Q: What surface of the bacterial toxin HigB-1 does this nanobody cover?

A: It covers the target's N-terminal loop, the helix just after it and part of a later helix. The structures are computed rather than measured, as is every judgment of whether binding rises, falls or holds.

Q: Here are the sequences, each numbered sequentially, with no antibody numbering scheme.

Target: MIKSFADKRTAAIFVGYAVRGLPLQMQGRARAKLLAIDAAKRLDDLRVPPGNRLEALHGDRRGQHSIRINDQWRVCFEWRDGEAWHVEVADYH

Starting nanobody: QLQLVESGGGLVQAGGSMRLSCAASRNIEDYGMGWHRQAPGKQRELVAMIVDDATEYADSVKGRFTISRDNTKNTVYLQMNSLKVEDTAVYYCAAISLRTLRSYWGQGTQVTVSS

Backbone model:
């Protein structure tokens, strides 16, 4: 269950607004991933499908996890007992 | 902090109608409001969302369900018509603030559709 977003564009994608400057197809994929994070009860639920490539992040994002949108974009989030916090659609390239 | 309380769930025969209500503890004008549902053994899914006057529906409920809101009563509604056994689920109200970037969830109301 998502409890907070890191930025306005991620929240806008989740509620169904089109965000300027981002490809529409990527936004649709991002929203599907956001809905999957929202529906997850345990972090390990997000290991399926394997294309999510669930990973724990390091460095400046230590304490976060991510799942893949495409080769360029991921959804980053903090996970706490069924809750996702500071959920962010992030550019990884 | 925003509190959300769902009501109006219960038992209904297939083909019947039901209206869910979600009472908010404060003004909801600036929130994206939505209904989600979770059937036994299934993942929670978005059913309907309303942001300003724009609405969106899951394909499985299009033409049967209508989301609406009354900002003067701080209440969001889900009118459910032509109910099917597959609509049996716990229904959750959700609010998302584009200002604070926080989301809020109700505790859910059970809807059971019997054949």
């Amino acid at each position: 269950m998502i409890k907070s977003f890191a930025d306005k564009r991620t929240a806008a994608i989740f509620v169904g607004y089109a965000v300027r400057g981002l490809p529409l197809q990527m936004q649709g994929r991002a929203r599907a991933k956001l809905l999957a994070i929202d529906a997850a009860k345990r972090l390990d639920d997000l290991r399926v499908p394997p294309g999510n490539r669930l990973e724990a992040l390091h460095g400046d994002r230590r304490g976060q996890h991510s799942i893949r949108i495409n080769d360029q974009w991921r959804v980053c989030f903090e996970w706490r007992d069924g809750e996702a916090w500071h959920v962010e659609v992030a550019d990884y390239h | 902090q925003l509190q959300l309380v769902e009501s109006g769930g219960g038992l209904v025969q297939a083909g019947g109608s039901m209206r869910l209500s979600c009472a908010a503890s404060r003004n909801i004008e600036d929130y994206g409001m939505g209904w989600h549902r979770q059937a036994p053994g299934k993942q929670r899914e978005l059913v309907a969302m309303i942001v300003d006057d724009a609405t969106e529906y899951a394909d499985s409920v299009k033409g049967r369900f209508t989301i609406s809101r009354d900002n003067t009563k701080n209440t969001v509604y889900l009118q459910m018509n032509s109910l099917k056994v597959e609509d049996t689920a716990v229904y959750y109200c959700a609010a998302i603030s584009l200002r604070t970037l926080r989301s809020y969830w109700g505790q859910g109301t059970q809807v059971t559709v019997s054949s």

Each design is made from the best so far, the baseline, and compared with it. The first has two replacements in the binder's CDR3, I96Q and R102Y. I96 rests on target F5, F14 and V15, and R102 on target W85. Is binding gained or reduced?

A: Greatly reduced, by prediction, and no reliable pose emerges. A polar glutamine probably suits that hydrophobic patch poorly, but this design cannot separate the two replacements.

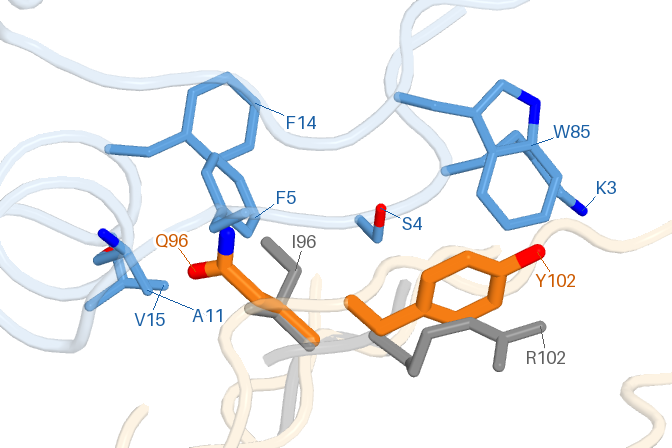
I96Q and R102Y laid onto the earlier pose near target F5, F14, V15 and W85, with old side chains gray, new ones orange and target residues blue. Dashes in these pictures mark polar contacts in a single prediction; the text counts only contacts that most of the models share.

Q: Binder D52, in CDR2, hydrogen-bonds to target Y17. Does D52L weaken or strengthen binding?

A: It is predicted to weaken it sharply, leaving the binder's placement uncertain. Leucine is similar in size to aspartate, but its side chain cannot accept a hydrogen bond, which may explain the loss.

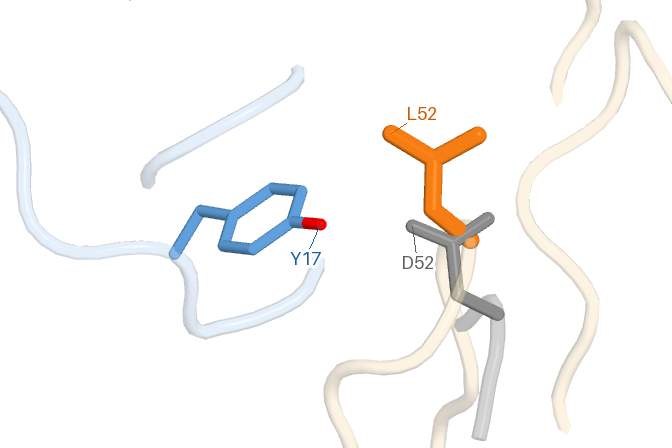
D52L beside target Y17.

Q: Binder E56 forms a salt bridge with target R31. Binder L101 lies against target F5, D7 and K8, with a backbone hydrogen bond to F5. Verdict on E56W with L101S?

A: Very detrimental in the prediction, with no dependable pose. The pair removes both a charge and a hydrophobic side chain, and either loss could be responsible.

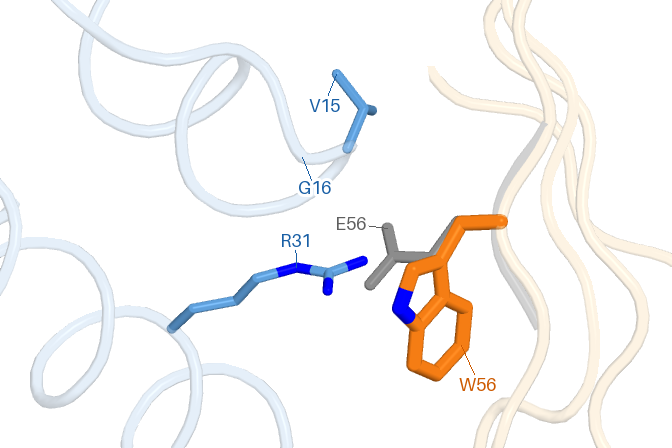
E56W laid onto the earlier pose near target V15, G16 and R31.

Q: L101N alone changes that same leucine beside target F5, D7 and K8. Is binding gained or reduced?

A: Predicted binding is much reduced, again without a trustworthy pose. Asparagine has the same backbone groups, so the leucine side chain probably helps hold this stretch of CDR3 against the target.

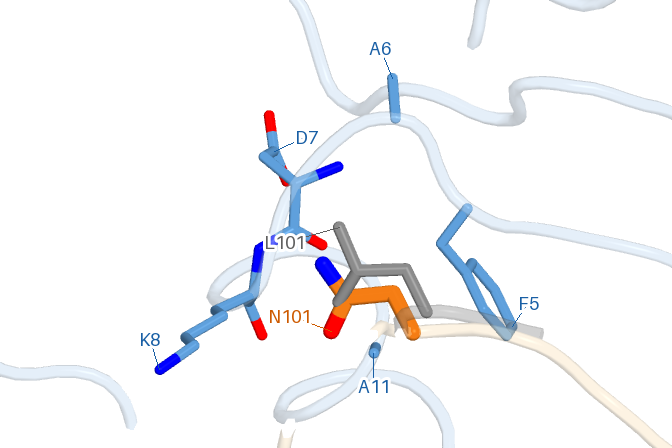
L101N beside target F5, D7 and K8.

Q: Binder L98 touches target A11 and Y17, while binder R102 leans on target W85. Does L98I with R102L weaken or strengthen binding?

A: It strengthens predicted binding greatly, and both replacements enter the baseline. I98 reaches target K8, A11, A12, V15 and Y17, whereas L102 only grazes target K3 and S4. Binder R44 loses its salt bridge to target D38. The gain could come from a closer fit at 98 or from removing a positive charge near target K3.

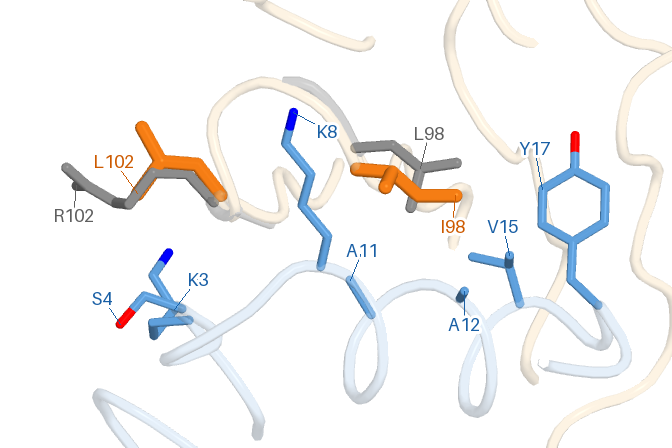
L98I and R102L among target K3, S4, K8, A11, A12, V15 and Y17.

Q: Verdict on E56W with L101E, which replaces the binder's partner for target R31 and its leucine on target F5, D7 and K8?

A: Strongly detrimental, as computed, and the binder cannot be placed with confidence. Glutamate at 101 would bring negative charge near target D7, though the missing salt bridge may also contribute.

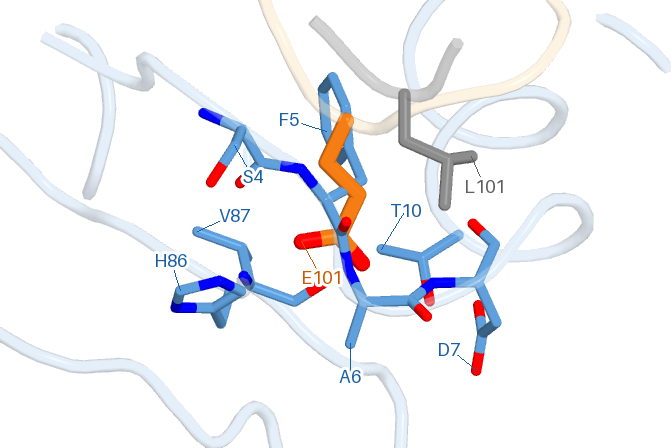
L101E laid onto the earlier pose near target F5, A6 and D7.

Q: Binder S103 hydrogen-bonds to the backbone of target I2, and its own backbone pairs with that of target K3. Is binding gained or reduced with S103I?

A: Gained, according to the prediction, so S103I joins the baseline. Isoleucine keeps the backbone bond to K3 and settles against target I2, F5 and F14, while binder I96 loses touch with F5. Covering this hydrophobic cluster seems worth more than serine's side-chain hydrogen bond.

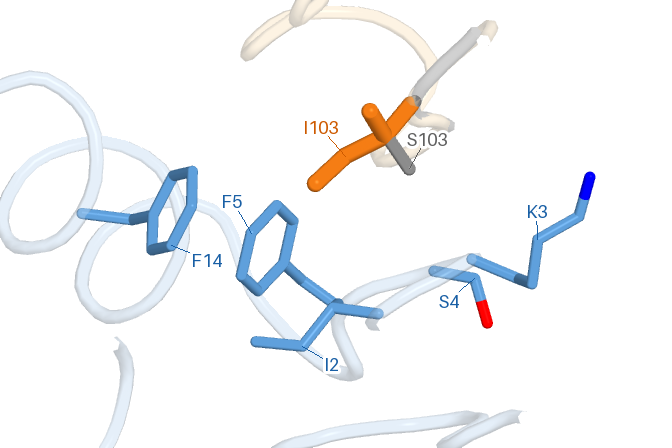
S103I among target I2, K3, F5 and F14.

Q: Binder V51 sits on target V15 and Y17, and binder E56 pairs with target R31. Does V51A with E56A weaken or strengthen binding?

A: It weakens modelled binding considerably, and the binder moves. A51 has no consistent contact, A56 meets target Y17, and binder D52 loses its bond to Y17. Binder L46 and M49 make new contacts with target V15, apparently too little compensation. One or both original side chains probably keep CDR2 in position.

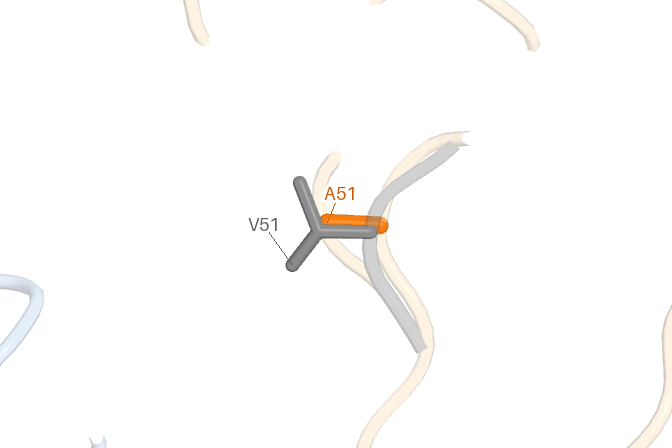
V51A with the old binder laid onto the new pose and no target residue near enough to draw.

Q: Binder I98 now contacts target K8, A11, A12 and Y17. Verdict on going back with I98L?

A: Neutral: expected binding is about the same, and the baseline keeps I98. Leucine touches only A11 and Y17, so isoleucine's extra contacts appear to add little. This suggests that R102L supplied most of the earlier paired gain, although position 103 has changed since.

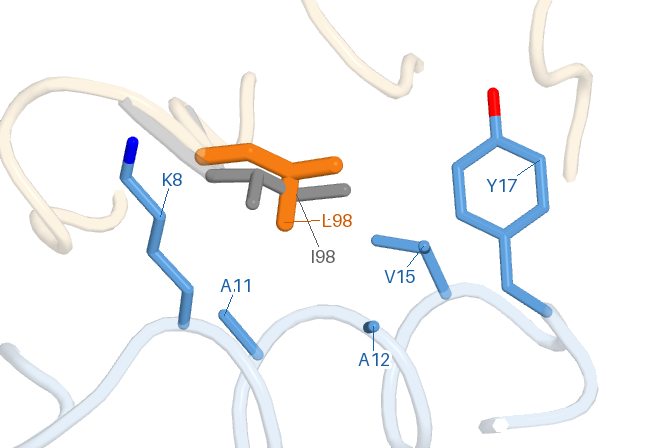
I98L near target K8, A11, A12 and Y17.

Q: Take the same isoleucine, on target K8, A11, A12 and Y17. Is binding gained or reduced with I98F?

A: Heavily reduced, in the prediction. The pose changes, and phenylalanine retains only A11. Binder V51 leaves target V15, binder L46 leaves target L35, and the bond from binder D52 to target Y17 breaks. A site that accepts leucine or isoleucine may be too tight for a rigid ring.

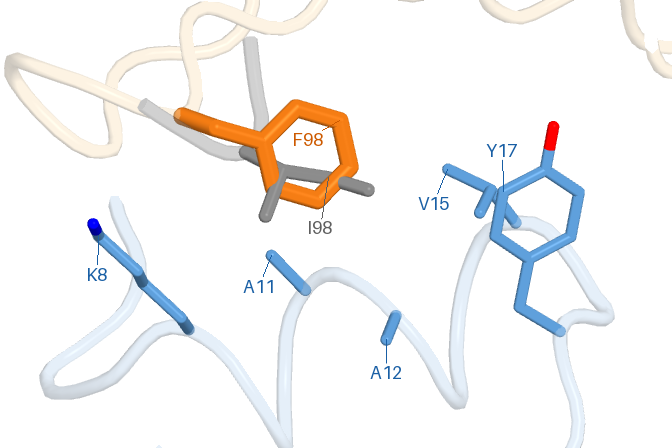
I98F near target K8, A11, A12, V15 and Y17.

Q: Binder L101 still lies along target F5, D7 and K8. Does L101D weaken or strengthen binding?

A: It weakens computed binding severely, and no convincing pose is found. Repulsion from target D7 is possible, but uncharged asparagine also fares badly, so the loss of hydrophobic packing is the simpler inference.

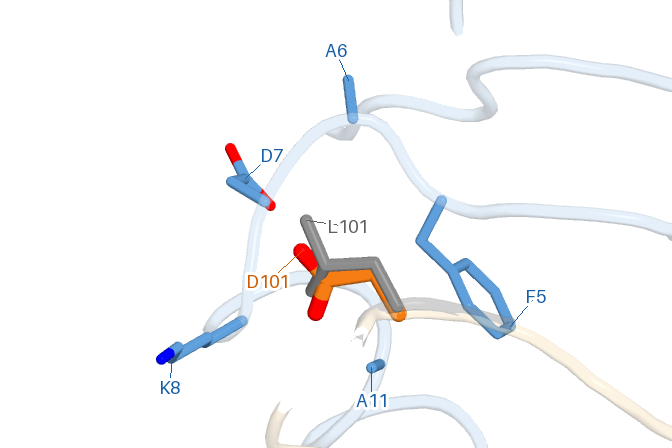
L101D beside target F5, D7 and K8.

Q: Verdict on D52Y, at the binder aspartate that hydrogen-bonds to target Y17?

A: Highly detrimental to predicted binding. The tyrosine rests against Y17 without the hydrogen bond. Binder M49 gains contact with target V15, but binder I98 loses target A11 and A12. A bulky ring seems a poor substitute for the short polar link.

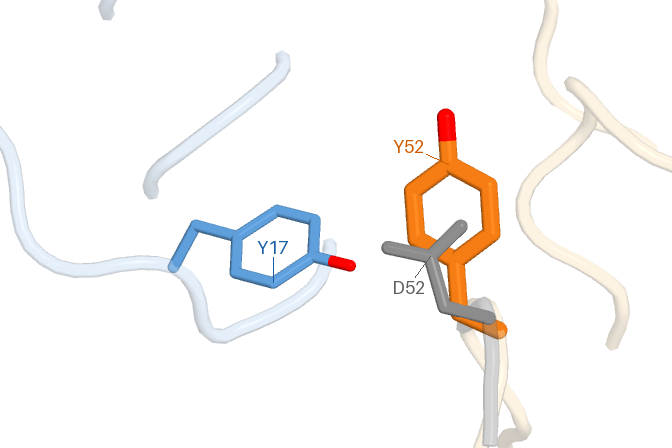
D52Y beside target Y17.

Q: Binder I98 meets target K8, A11, A12 and Y17, and binder I103 covers target I2, F5 and F14. Is binding gained or reduced with I98F plus I103S?

A: The prediction has it far reduced. F98 touches target A11, A12 and V15. S103 bonds to the backbones of target I2 and K3 but gives up the hydrophobic contacts, and binder W105 loses its hydrogen bond to I2. Each residue does worse than isoleucine in a separate comparison, so both probably contribute.

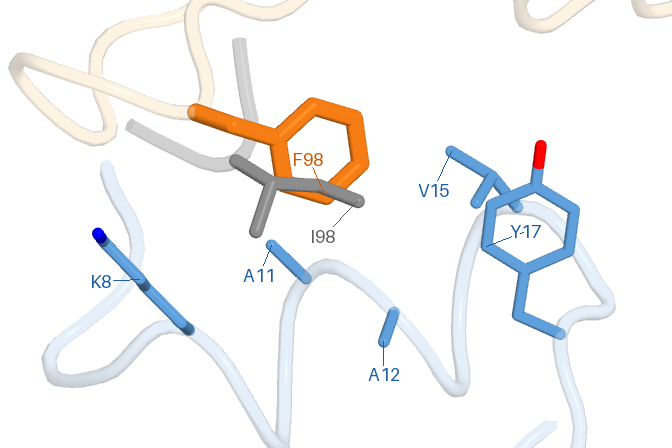
I98F with target K8, A11, A12, V15 and Y17.

Q: E56N with I103F changes the binder residues that pair with target R31 and cover target I2, F5 and F14. Does it weaken or strengthen binding?

A: It is expected to weaken it greatly. The binder changes position, N56 lies on target Y17 with no salt bridge, and binder V51 loses target V15. F103 keeps F5, F14 and the backbone bond to target K3, but not I2. The lost charge, the larger ring or both could be the cause.

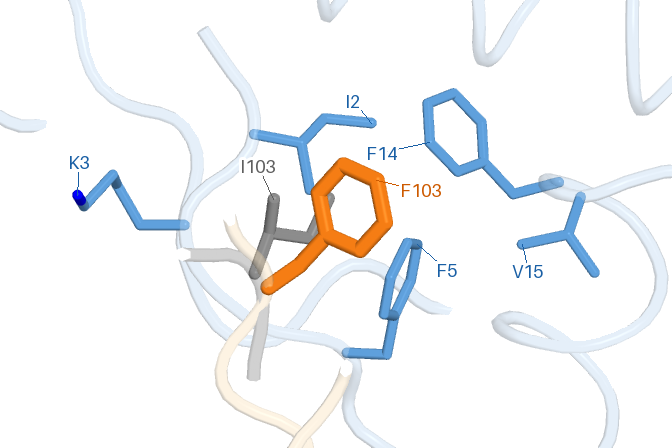
I103F among target I2, K3, F5, F14 and V15.

Q: Binder L102 brushes target K3 and S4, next to binder I103 on target I2, F5 and F14. Verdict on L102R with I103E?

A: Detrimental by a wide predicted margin, with no pose firm enough to interpret. The pair restores arginine at 102 and would press a charge against the hydrophobic cluster. Both are plausible costs, but their shares are unknown.

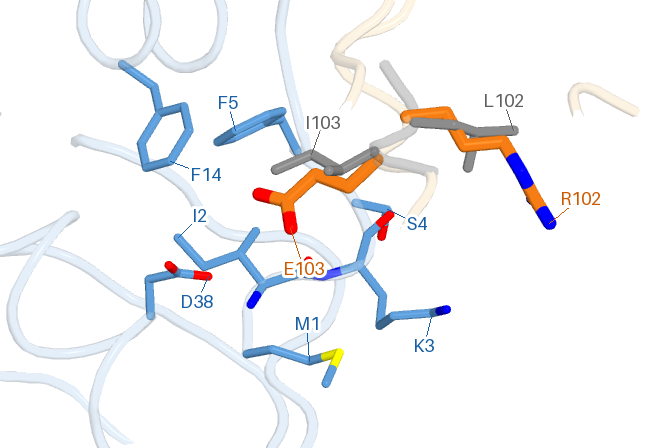
I103E and L102R laid onto the earlier pose near target I2, K3, S4, F5 and F14.

Q: Is binding gained or reduced with L102Y, where the binder's leucine makes only faint contact with target K3 and S4?

A: Gained, as modelled, and L102Y enters the baseline. Tyrosine lies against S4, and binder M49 picks up target V15. The ring may cover this polar edge better than leucine, without arginine's charge. That also makes I96Q the likelier culprit in the first design, though the background differs.

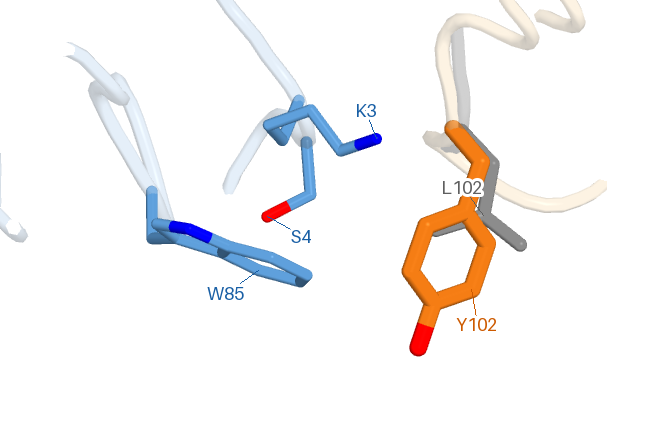
L102Y near target K3, S4 and W85.

Q: Binder D52 still hydrogen-bonds to target Y17. Does D52T weaken or strengthen binding?

A: It weakens predicted binding, though less drastically than leucine or tyrosine do against their baselines. Threonine hardly reaches Y17. It is polar, but probably lacks the reach and charge that suit aspartate to this bond.

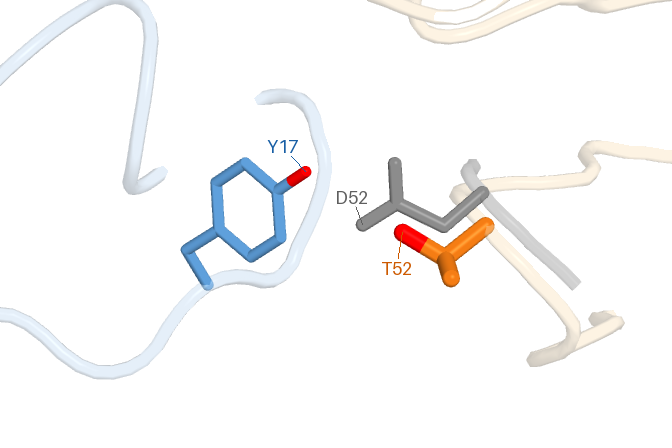
D52T beside target Y17.

Q: Which design ranks best overall?

A: The one carrying L98I, R102Y and S103I relative to the start. Its predicted binding is far better than the starting nanobody's, and its interface is modelled with confidence.

Its sequence: QLQLVESGGGLVQAGGSMRLSCAASRNIEDYGMGWHRQAPGKQRELVAMIVDDATEYADSVKGRFTISRDNTKNTVYLQMNSLKVEDTAVYYCAAISIRTLYIYWGQGTQVTVSS

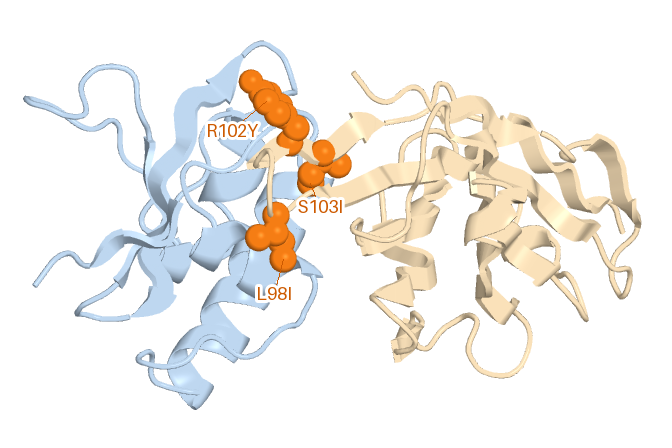
The whole final complex, with the target pale blue, the binder pale orange and side chains that differ from the start as orange spheres.

Q: What does this target want from a binder?

A: The predictions favor a CDR3 that pairs its backbone with target K3 and F5 and lays aliphatic side chains on the nearby surface. In the binder, that means leucine at 101, isoleucine at 103 over target I2, F5 and F14, and isoleucine or leucine at 98 against the helix. Tyrosine does best of the residues tried at 102, and in CDR2, aspartate at 52 is favored for its bond to target Y17.

Binder V51 and I96, both on target V15, and binder E56, paired with target R31, also look worth keeping, though they are replaced only in pairs. The predictions argue against polar or acidic residues at 101, phenylalanine at 98, serine at 103 and giving up the aspartate at 52, and less directly against arginine at 102 or a charge at 103.